Nanobody mutations against a Bacillota putative phosphatase domain

The target, the putative phosphatase C-terminal domain of a histone macro H2A1-like protein from Bacillota: MDYKPSKTTALAFAFALELDVDETKDFIGRAGFALSHSSKFDVIVEYFLVNRNYDVFELNEVLFAFDQPLIGA

The starting binder, a nanobody (VHH): QVQLVESGGGLVQAGGSLRLSCAASGYTDSILIVGWYRQAPGKERELVAGILLEGDLTYYADSVKGRFTISRDNAKNTVYLQMNSLKPEDTAVYYCAAQLEGRSGLDYWGQGTQVTVSS

Folding the sequences together gives this model.
């Protein structure tokens, strides 16, 4: 059975490589994931990507405040 | 600590091929992400390709898509960049970089290997 990464792991990749929002959507899309405007997690992640803020500690503080899964956890 | 050493660079004619290697040593079990970057003189360093070692999910910059392939050999703790159909604009110093599991950003970088493509 081939292991597939979780969405949070795929996003950790995008943040580590500092992919822009379009590159990130293309990358996670090839892994079967998307960023939706109807999910708090996805909206927060996209906000950081649009602003080119790749500080995962800051991202995780915001995610935690909204009871969302953390990146790299 | 982790150390990364690139090899395989050199001089090649346009249309040729090279395979770069990024050999990792030290505490390598926690390496999660490896990226290949390049920097041409007078330009900013740019991402070329990356691999998420968990599941072998890969990324390629548009400029190299279809020509370059990133892969790995876990037994040798080595990540490769196979570069085909090389163009003069691929001339640069190529660096590999790694992120360890639980870290933020690419903490470990190699010294670089020169790739020169003559027309």
């Amino acid at each position: 059975m081939d292991y597939k990464p979780s969405k949070t792991t795929a996003l950790a990749f995008a943040f580590a490589l500092e992919l822009d929002v379009d590159e990130t959507k293309d990358f996670i899309g090839r892994a079967g994931f998307a960023l939706s405007h109807s999910s708090k997690f996805d909206v927060i992640v996209e906000y950081f990507l649009v602003n080119r803020n790749y500080d995962v500690f800051e991202l995780n503080e915001v995610l935690f405040a909204f009871d969302q899964p953390l990146i790299g956890a | 600590q982790v150390q990364l050493v690139e090899s395989g660079g050199g001089l090649v004619q346009a249309g040729g091929s090279l395979r770069l290697s990024c050999a990792a040593s030290g505490y390598t079990d926690s390496i999660l992400i490896v990226g290949w970057y390049r920097q041409a003189p007078g330009k900013e360093r740019e991402l070329v390709a990356g691999i998420l070692l968990e599941g072998d999910l890969t990324y390629y910059a548009d400029s190299v898509k279809g020509r370059f392939t990133i892969s790995r050999d876990n037994a040798k703790n080595t990540v490769y960049l196979q570069m085909n159909s090389l163009k003069p604009e691929d001339t640069a110093v190529y660096y590999c970089a790694a992120q360890l599991e639980g870290r933020s950003g690419l903490d470990y970088w190699g010294q670089g290997t020169q790739v020169t493509v003559s027309s």

The site was largely helical, with a hydrophobic patch formed by target F13, A16, L17, L19 and F27. Binder I33 in CDR1 rested on target F13, while framework L47 and CDR3 L106 met target L17. CDR2 supplied L52, E54, L57 and Y59, covering F13, F27 and a target loop containing Y3 and P5. Numbering is sequential along each chain and follows no antibody scheme.

All structures and binding effects were computed rather than measured, and may be mistaken. Each step was compared with the parent, the best design up to that point.

Step 1 made L106->A in CDR3, shortening a leucine that lay against target L17. The variant ranked worse and was dropped. The model could not place it reliably on the target. Alanine probably lacked the reach to cover L17, giving up useful hydrophobic contact.

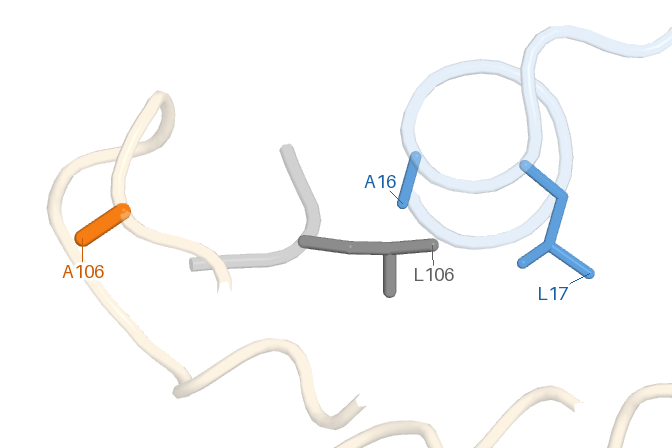
Binder L106->A laid onto the parent's pose, with the old side chain in gray, the new one in orange and target A16 and L17 in blue. Here and below, any dashes link polar atoms that lie close in one sampled model; the text follows the consensus of the predictions, so the two can differ.

Step 2 made G50->L in CDR2, where the glycine only grazed target F13 and L17. This was predicted to weaken binding greatly, and the parent stayed. No dependable bound arrangement emerged. Although leucine suits hydrophobic neighbours, there may have been no room for a side chain here.

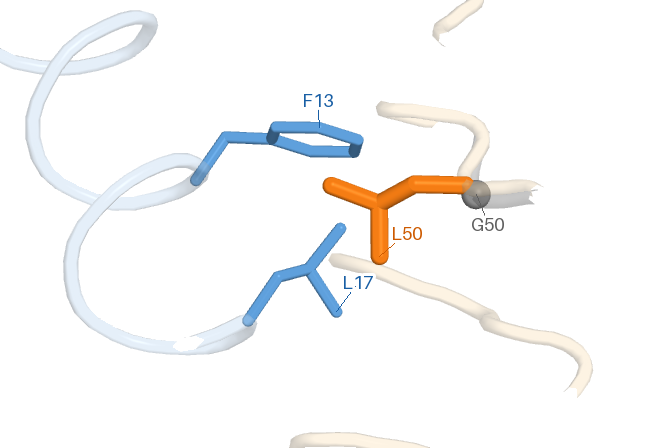
Binder G50->L laid onto the parent's pose, beside target F13 and L17.

Step 3 made T58->S in CDR2, at a threonine in marginal contact with target F27 and R30. The ranking was about the same, so threonine was retained. The serine hydrogen-bonded to target R30 through its backbone, an interaction that needs no particular side chain. The lost methyl group apparently mattered little.

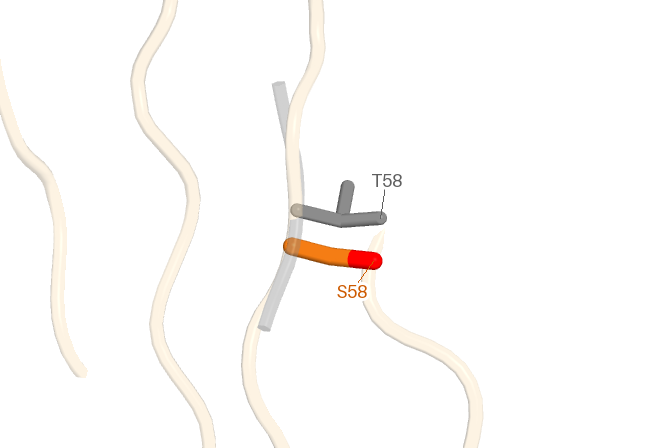
Binder T58->S, with no target residue close enough to be drawn.

Step 4 made Q99->Y in CDR3, replacing a glutamine that brushed target A16. Expected affinity was essentially unchanged, and the mutation was not kept. The tyrosine settled against A16, while binder Y59 lost its contact with target F27. The gain and the loss may have offset each other.

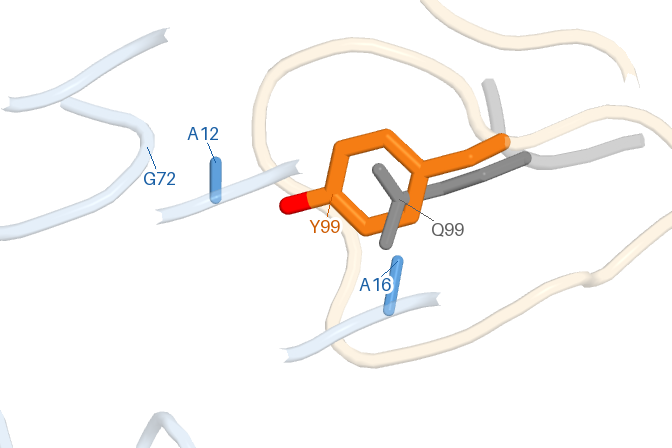
Binder Q99->Y with target A12, A16 and G72.

Step 5 made G50->N, putting a polar side chain on the glycine that skimmed target F13 and L17. By the model, the variant was far less likely to bind, and glycine stayed. Its placement on the target was uncertain. With both leucine and asparagine faring badly, the likely cause was lack of space, or a backbone shape that favored glycine.

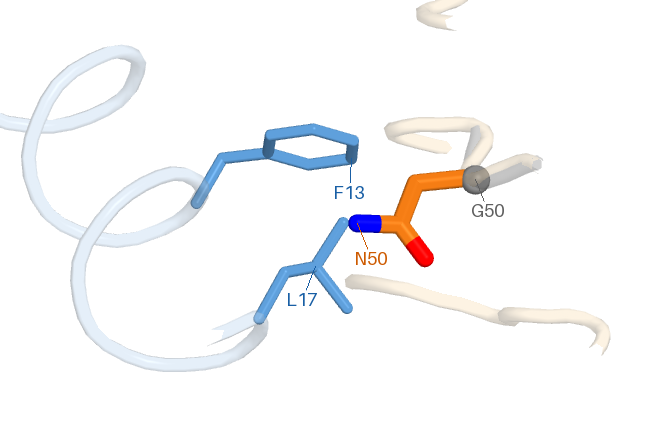
Binder G50->N laid onto the parent's pose, beside target F13 and L17.

Step 6 combined E54->W and Y59->L in CDR2. Binder E54 had touched and hydrogen-bonded to target Y3, while Y59 had lain across target F13, L19, E23 and F27, with a hydrogen bond to E23. The pair ranked far worse and was discarded. There was no trustworthy complex to inspect. Losing the tyrosine's broad coverage was a plausible cause, but its effect could not be separated from that of the tryptophan.

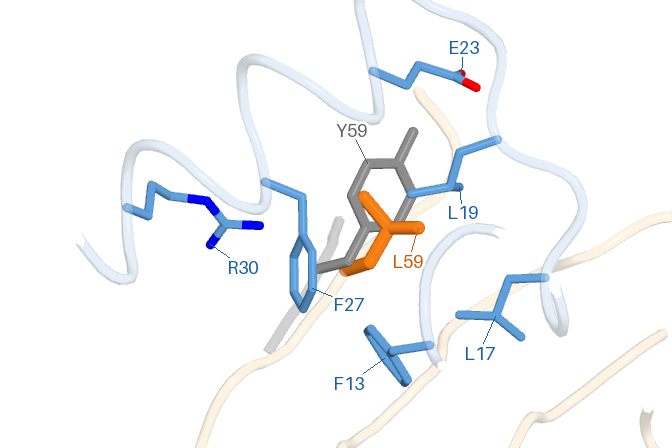
Binder Y59->L among target F13, L17, L19, E23, F27 and R30.

Step 7 made S104->N in CDR3, where the serine only just reached target V56 and F57. The mutation was predicted to strengthen binding, and this variant became the parent. The asparagine fitted against target D55, V56 and F57, and hydrogen-bonded to D55 and the backbone of V56. Its longer amide side chain probably reached polar partners that the serine hydroxyl could not, giving CDR3 a hold beyond the central patch.

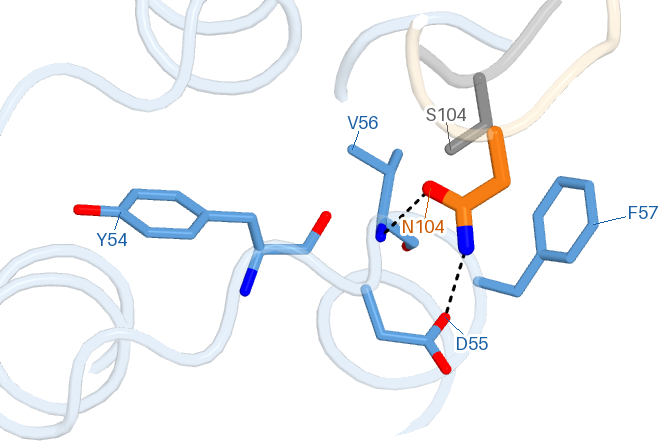
Binder S104->N with target Y54, D55, V56 and F57.

Step 8 made L52->I in CDR2, changing a leucine that sat on target F13 in the new parent. This was expected to reduce affinity sharply, so leucine remained. The model found no convincing way to seat the variant. Isoleucine matches leucine in size but branches nearer the backbone, which may have crowded the loop or spoiled the fit against the aromatic ring.

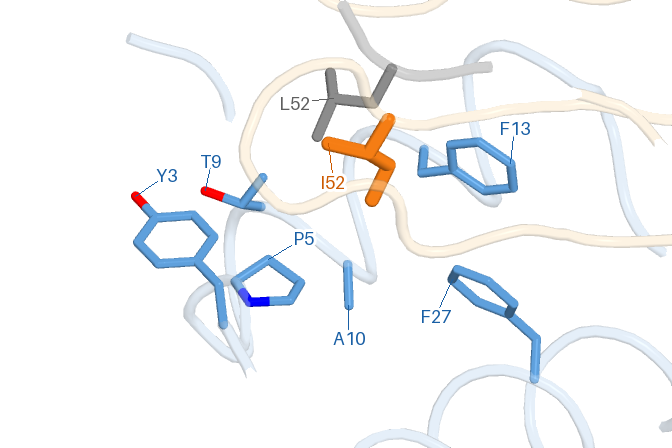
Binder L52->I with target Y3, P5, T9, A10, F13 and F27.

Step 9 made G102->E in CDR3, at a glycine in faint contact with target F57. The variant ranked about level with the parent and was not adopted. The glutamate found no lasting partner on the target and probably faced solvent. Elsewhere, binder I33 gained contact with target L17, and binder N104 stopped packing against target D55.

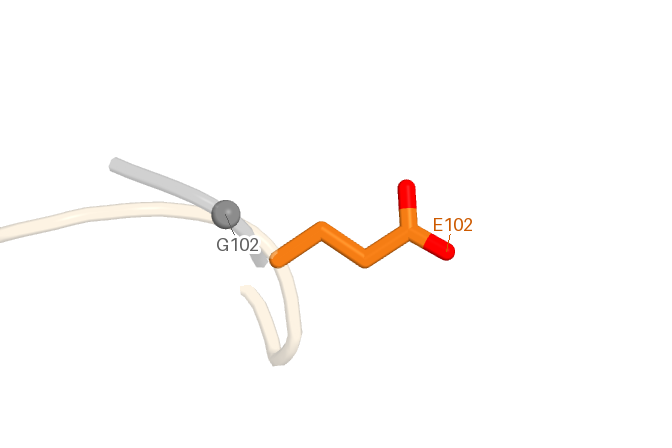
Binder G102->E, with no target residue near enough to show.

Step 10 made L52->V, putting a smaller residue in place of the leucine on target F13. Binding was predicted to be much weaker, and the parent was unchanged. The bound position could not be established. Valine shares isoleucine's branching at the beta carbon, so the two results suggested that leucine's shape mattered and hydrophobicity alone was insufficient.

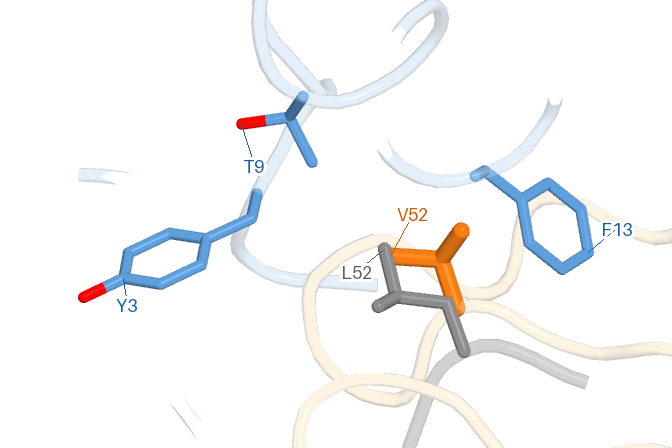
Binder L52->V with target Y3, T9 and F13.

Step 11 made G55->D in the binder's CDR2, where the glycine lightly touched target Y3. The variant was more likely to bind, by the model, and took over as parent, with N104 carried along. The new aspartate lay against Y3 and hydrogen-bonded to it. A short carboxylate is a good acceptor for a tyrosine hydroxyl, which may explain why it suited this edge of the site.

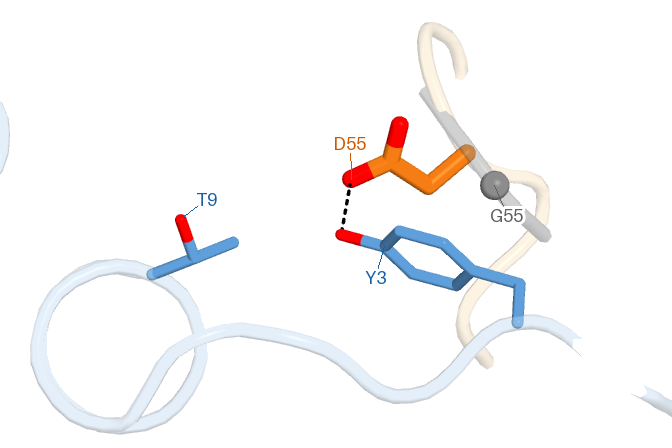
Binder G55->D with target Y3 and T9.

Step 12 paired L57->K with Y59->W in CDR2. In the parent, binder L57 covered target P5, F13 and F27, and binder Y59 covered target F13, L17, L19 and F27. The pair was expected to reduce affinity greatly and was rejected. No reliable binding geometry was obtained. Lysine may have brought a charge into the hydrophobic patch, or tryptophan may have been too bulky, but neither was tested alone.

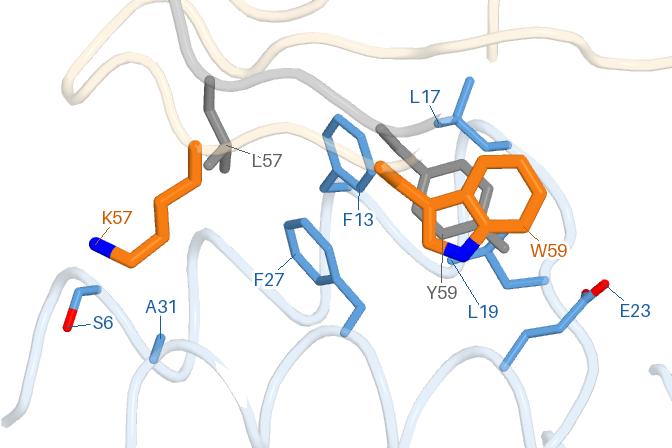
Binder L57->K and Y59->W with target residues including F13, L17, L19 and F27.

Step 13 combined Q99->K and R103->S in CDR3. The glutamine had made glancing contact with target A16, and the arginine with target F57. The variant ranked better, and both mutations passed into the parent. Binder K99 leaned on A16 and hydrogen-bonded to the backbone of target A73, while S103 only skirted target F57 and A73. Binder N104 also gained a hydrogen bond to the backbone of target F57. Lysine's long carbon chain and terminal amine seemed suited to its partners, but removing the arginine could also have let the loop settle, so the credit belonged to the pair.

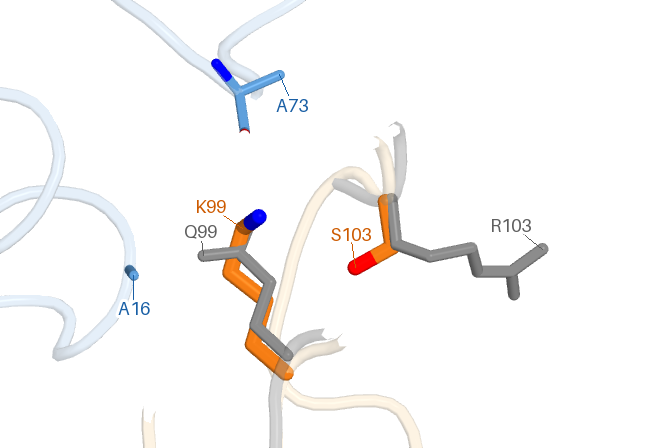
Binder Q99->K and R103->S with target A16 and A73.

Step 14 made D55->W and L57->F in the binder's CDR2. The aspartate had touched and hydrogen-bonded to target Y3, and the leucine had contacted target M1, P5, F13 and F27. Together the mutations were predicted to weaken binding, and neither was kept. The tryptophan spread over target Y3, K4, P5 and T9, bonding to the K4 backbone but not to Y3. The phenylalanine met target P5, F27 and A31, without reaching M1 or F13.

Other contacts shifted too. Binder L52 gained target P5, the binder T58 backbone bonded to target R30, and binder K65 no longer lay near the like charge of R30. However, binder Y37 and N104 lost their hydrogen bonds to the target backbone at L17 and F57, respectively. The larger rings may have displaced the binder enough to outweigh their new contacts.

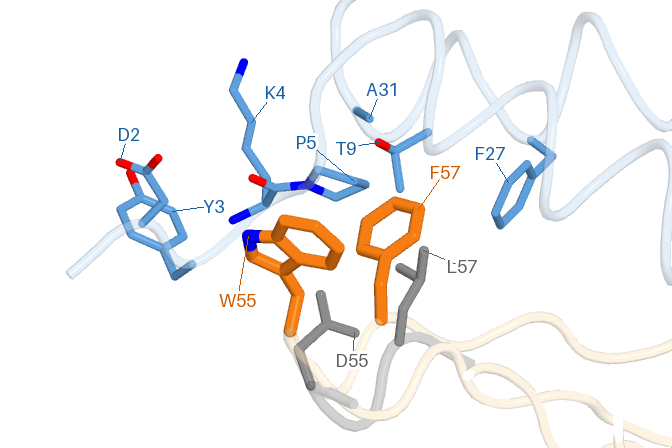
Binder D55->W and L57->F with target residues including Y3, K4, P5, T9 and F27.

Step 15 made D55->W alone, replacing the binder aspartate that bonded to target Y3. This variant ranked worse, and aspartate stayed. The tryptophan rested on target T9 instead of Y3. Binder Y59 also lost contact with target L17, and binder K99 lost its bond to the target A73 backbone. The tryptophan was therefore unfavorable even without L57->F, probably because it gave up the Y3 hydrogen bond and disturbed the wider fit.

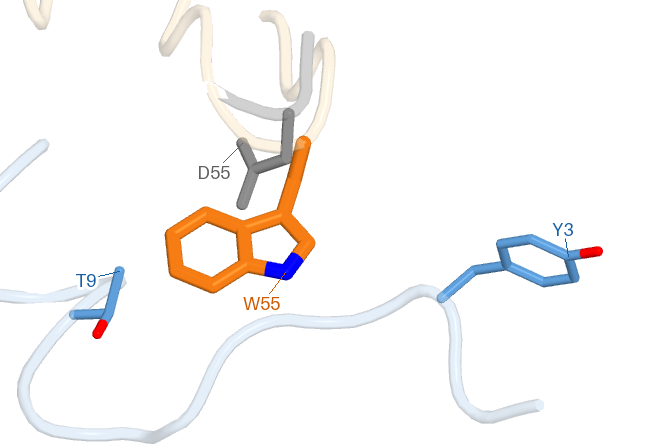
Binder D55->W with target Y3 and T9.

Step 16 made I33->V in CDR1, trimming an isoleucine that pressed on target F13. By the model, the variant was about as likely to bind as the parent, which was retained. Valine kept the F13 contact and also met target A16, suggesting that either branched hydrophobic residue could serve here.

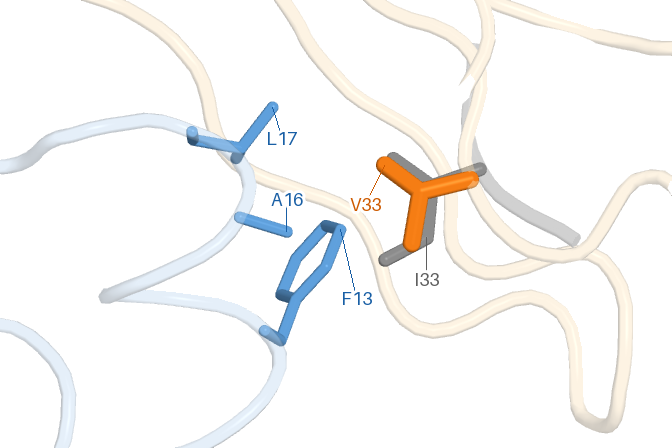
Binder I33->V with target F13, A16 and L17.

Step 17 made D56->G in CDR2, removing a binder side chain that had no consistent contact with the target. Predicted binding hardly changed, and the parent stood. Glycine made no stable contact either, so this position probably contributed little to the interface.

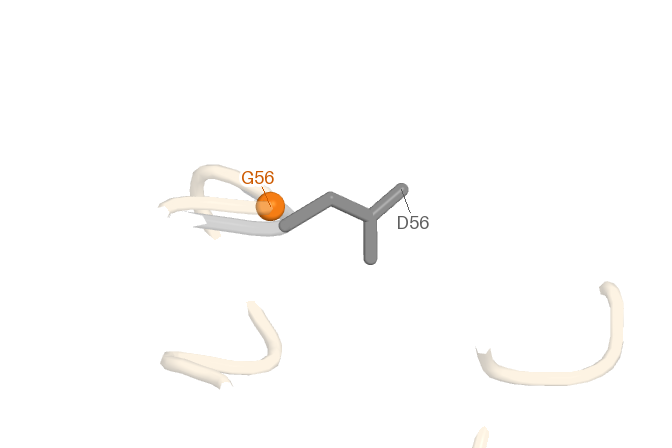
Binder D56->G, with no target residue within drawing range.

The best design came from step 13 and carried G55->D, Q99->K, R103->S and S104->N. It ranked far better than the start, although confidence in its predicted interface was only moderate.

Its sequence: QVQLVESGGGLVQAGGSLRLSCAASGYTDSILIVGWYRQAPGKERELVAGILLEDDLTYYADSVKGRFTISRDNAKNTVYLQMNSLKPEDTAVYYCAAKLEGSNGLDYWGQGTQVTVSS

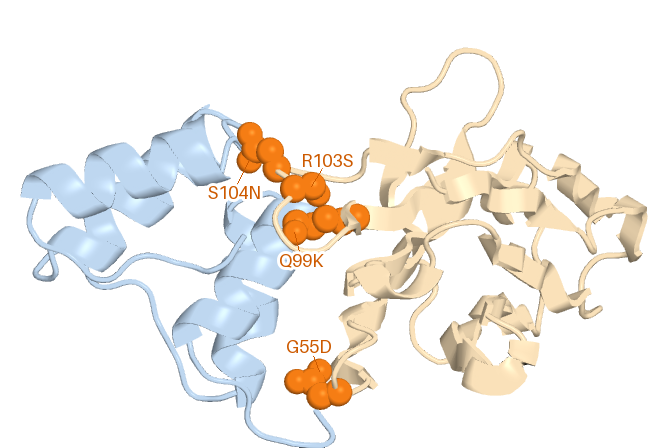
The whole final complex, with the target in pale blue, the binder in pale orange and the side chains that differ from the start as orange spheres.

Overall, the predictions favored a closely fitted hydrophobic cover over target F13, L17 and F27, supplied by binder I33, L47, L52, L57 and Y59. Glycine was preferred at binder position 50, and leucine at 52 and 106, while 33 accepted valine. L57 and Y59 looked worth preserving, though they were changed only in double mutants. Framework Y37 added a hydrogen bond to the target L17 backbone, but neither it nor L47 was varied.

The predicted gains came from polar side chains around that core: aspartate at binder 55 for target Y3, asparagine at 104 for target D55 and the V56 and F57 backbone, and lysine at 99, introduced with serine at 103, for target A16 and A73. The changes tried at binder 56, 58 and 102 made little difference. The predictions argued against adding bulk at binder 50, beta branching at 52, tryptophan at 55 and cutting 106 back to alanine.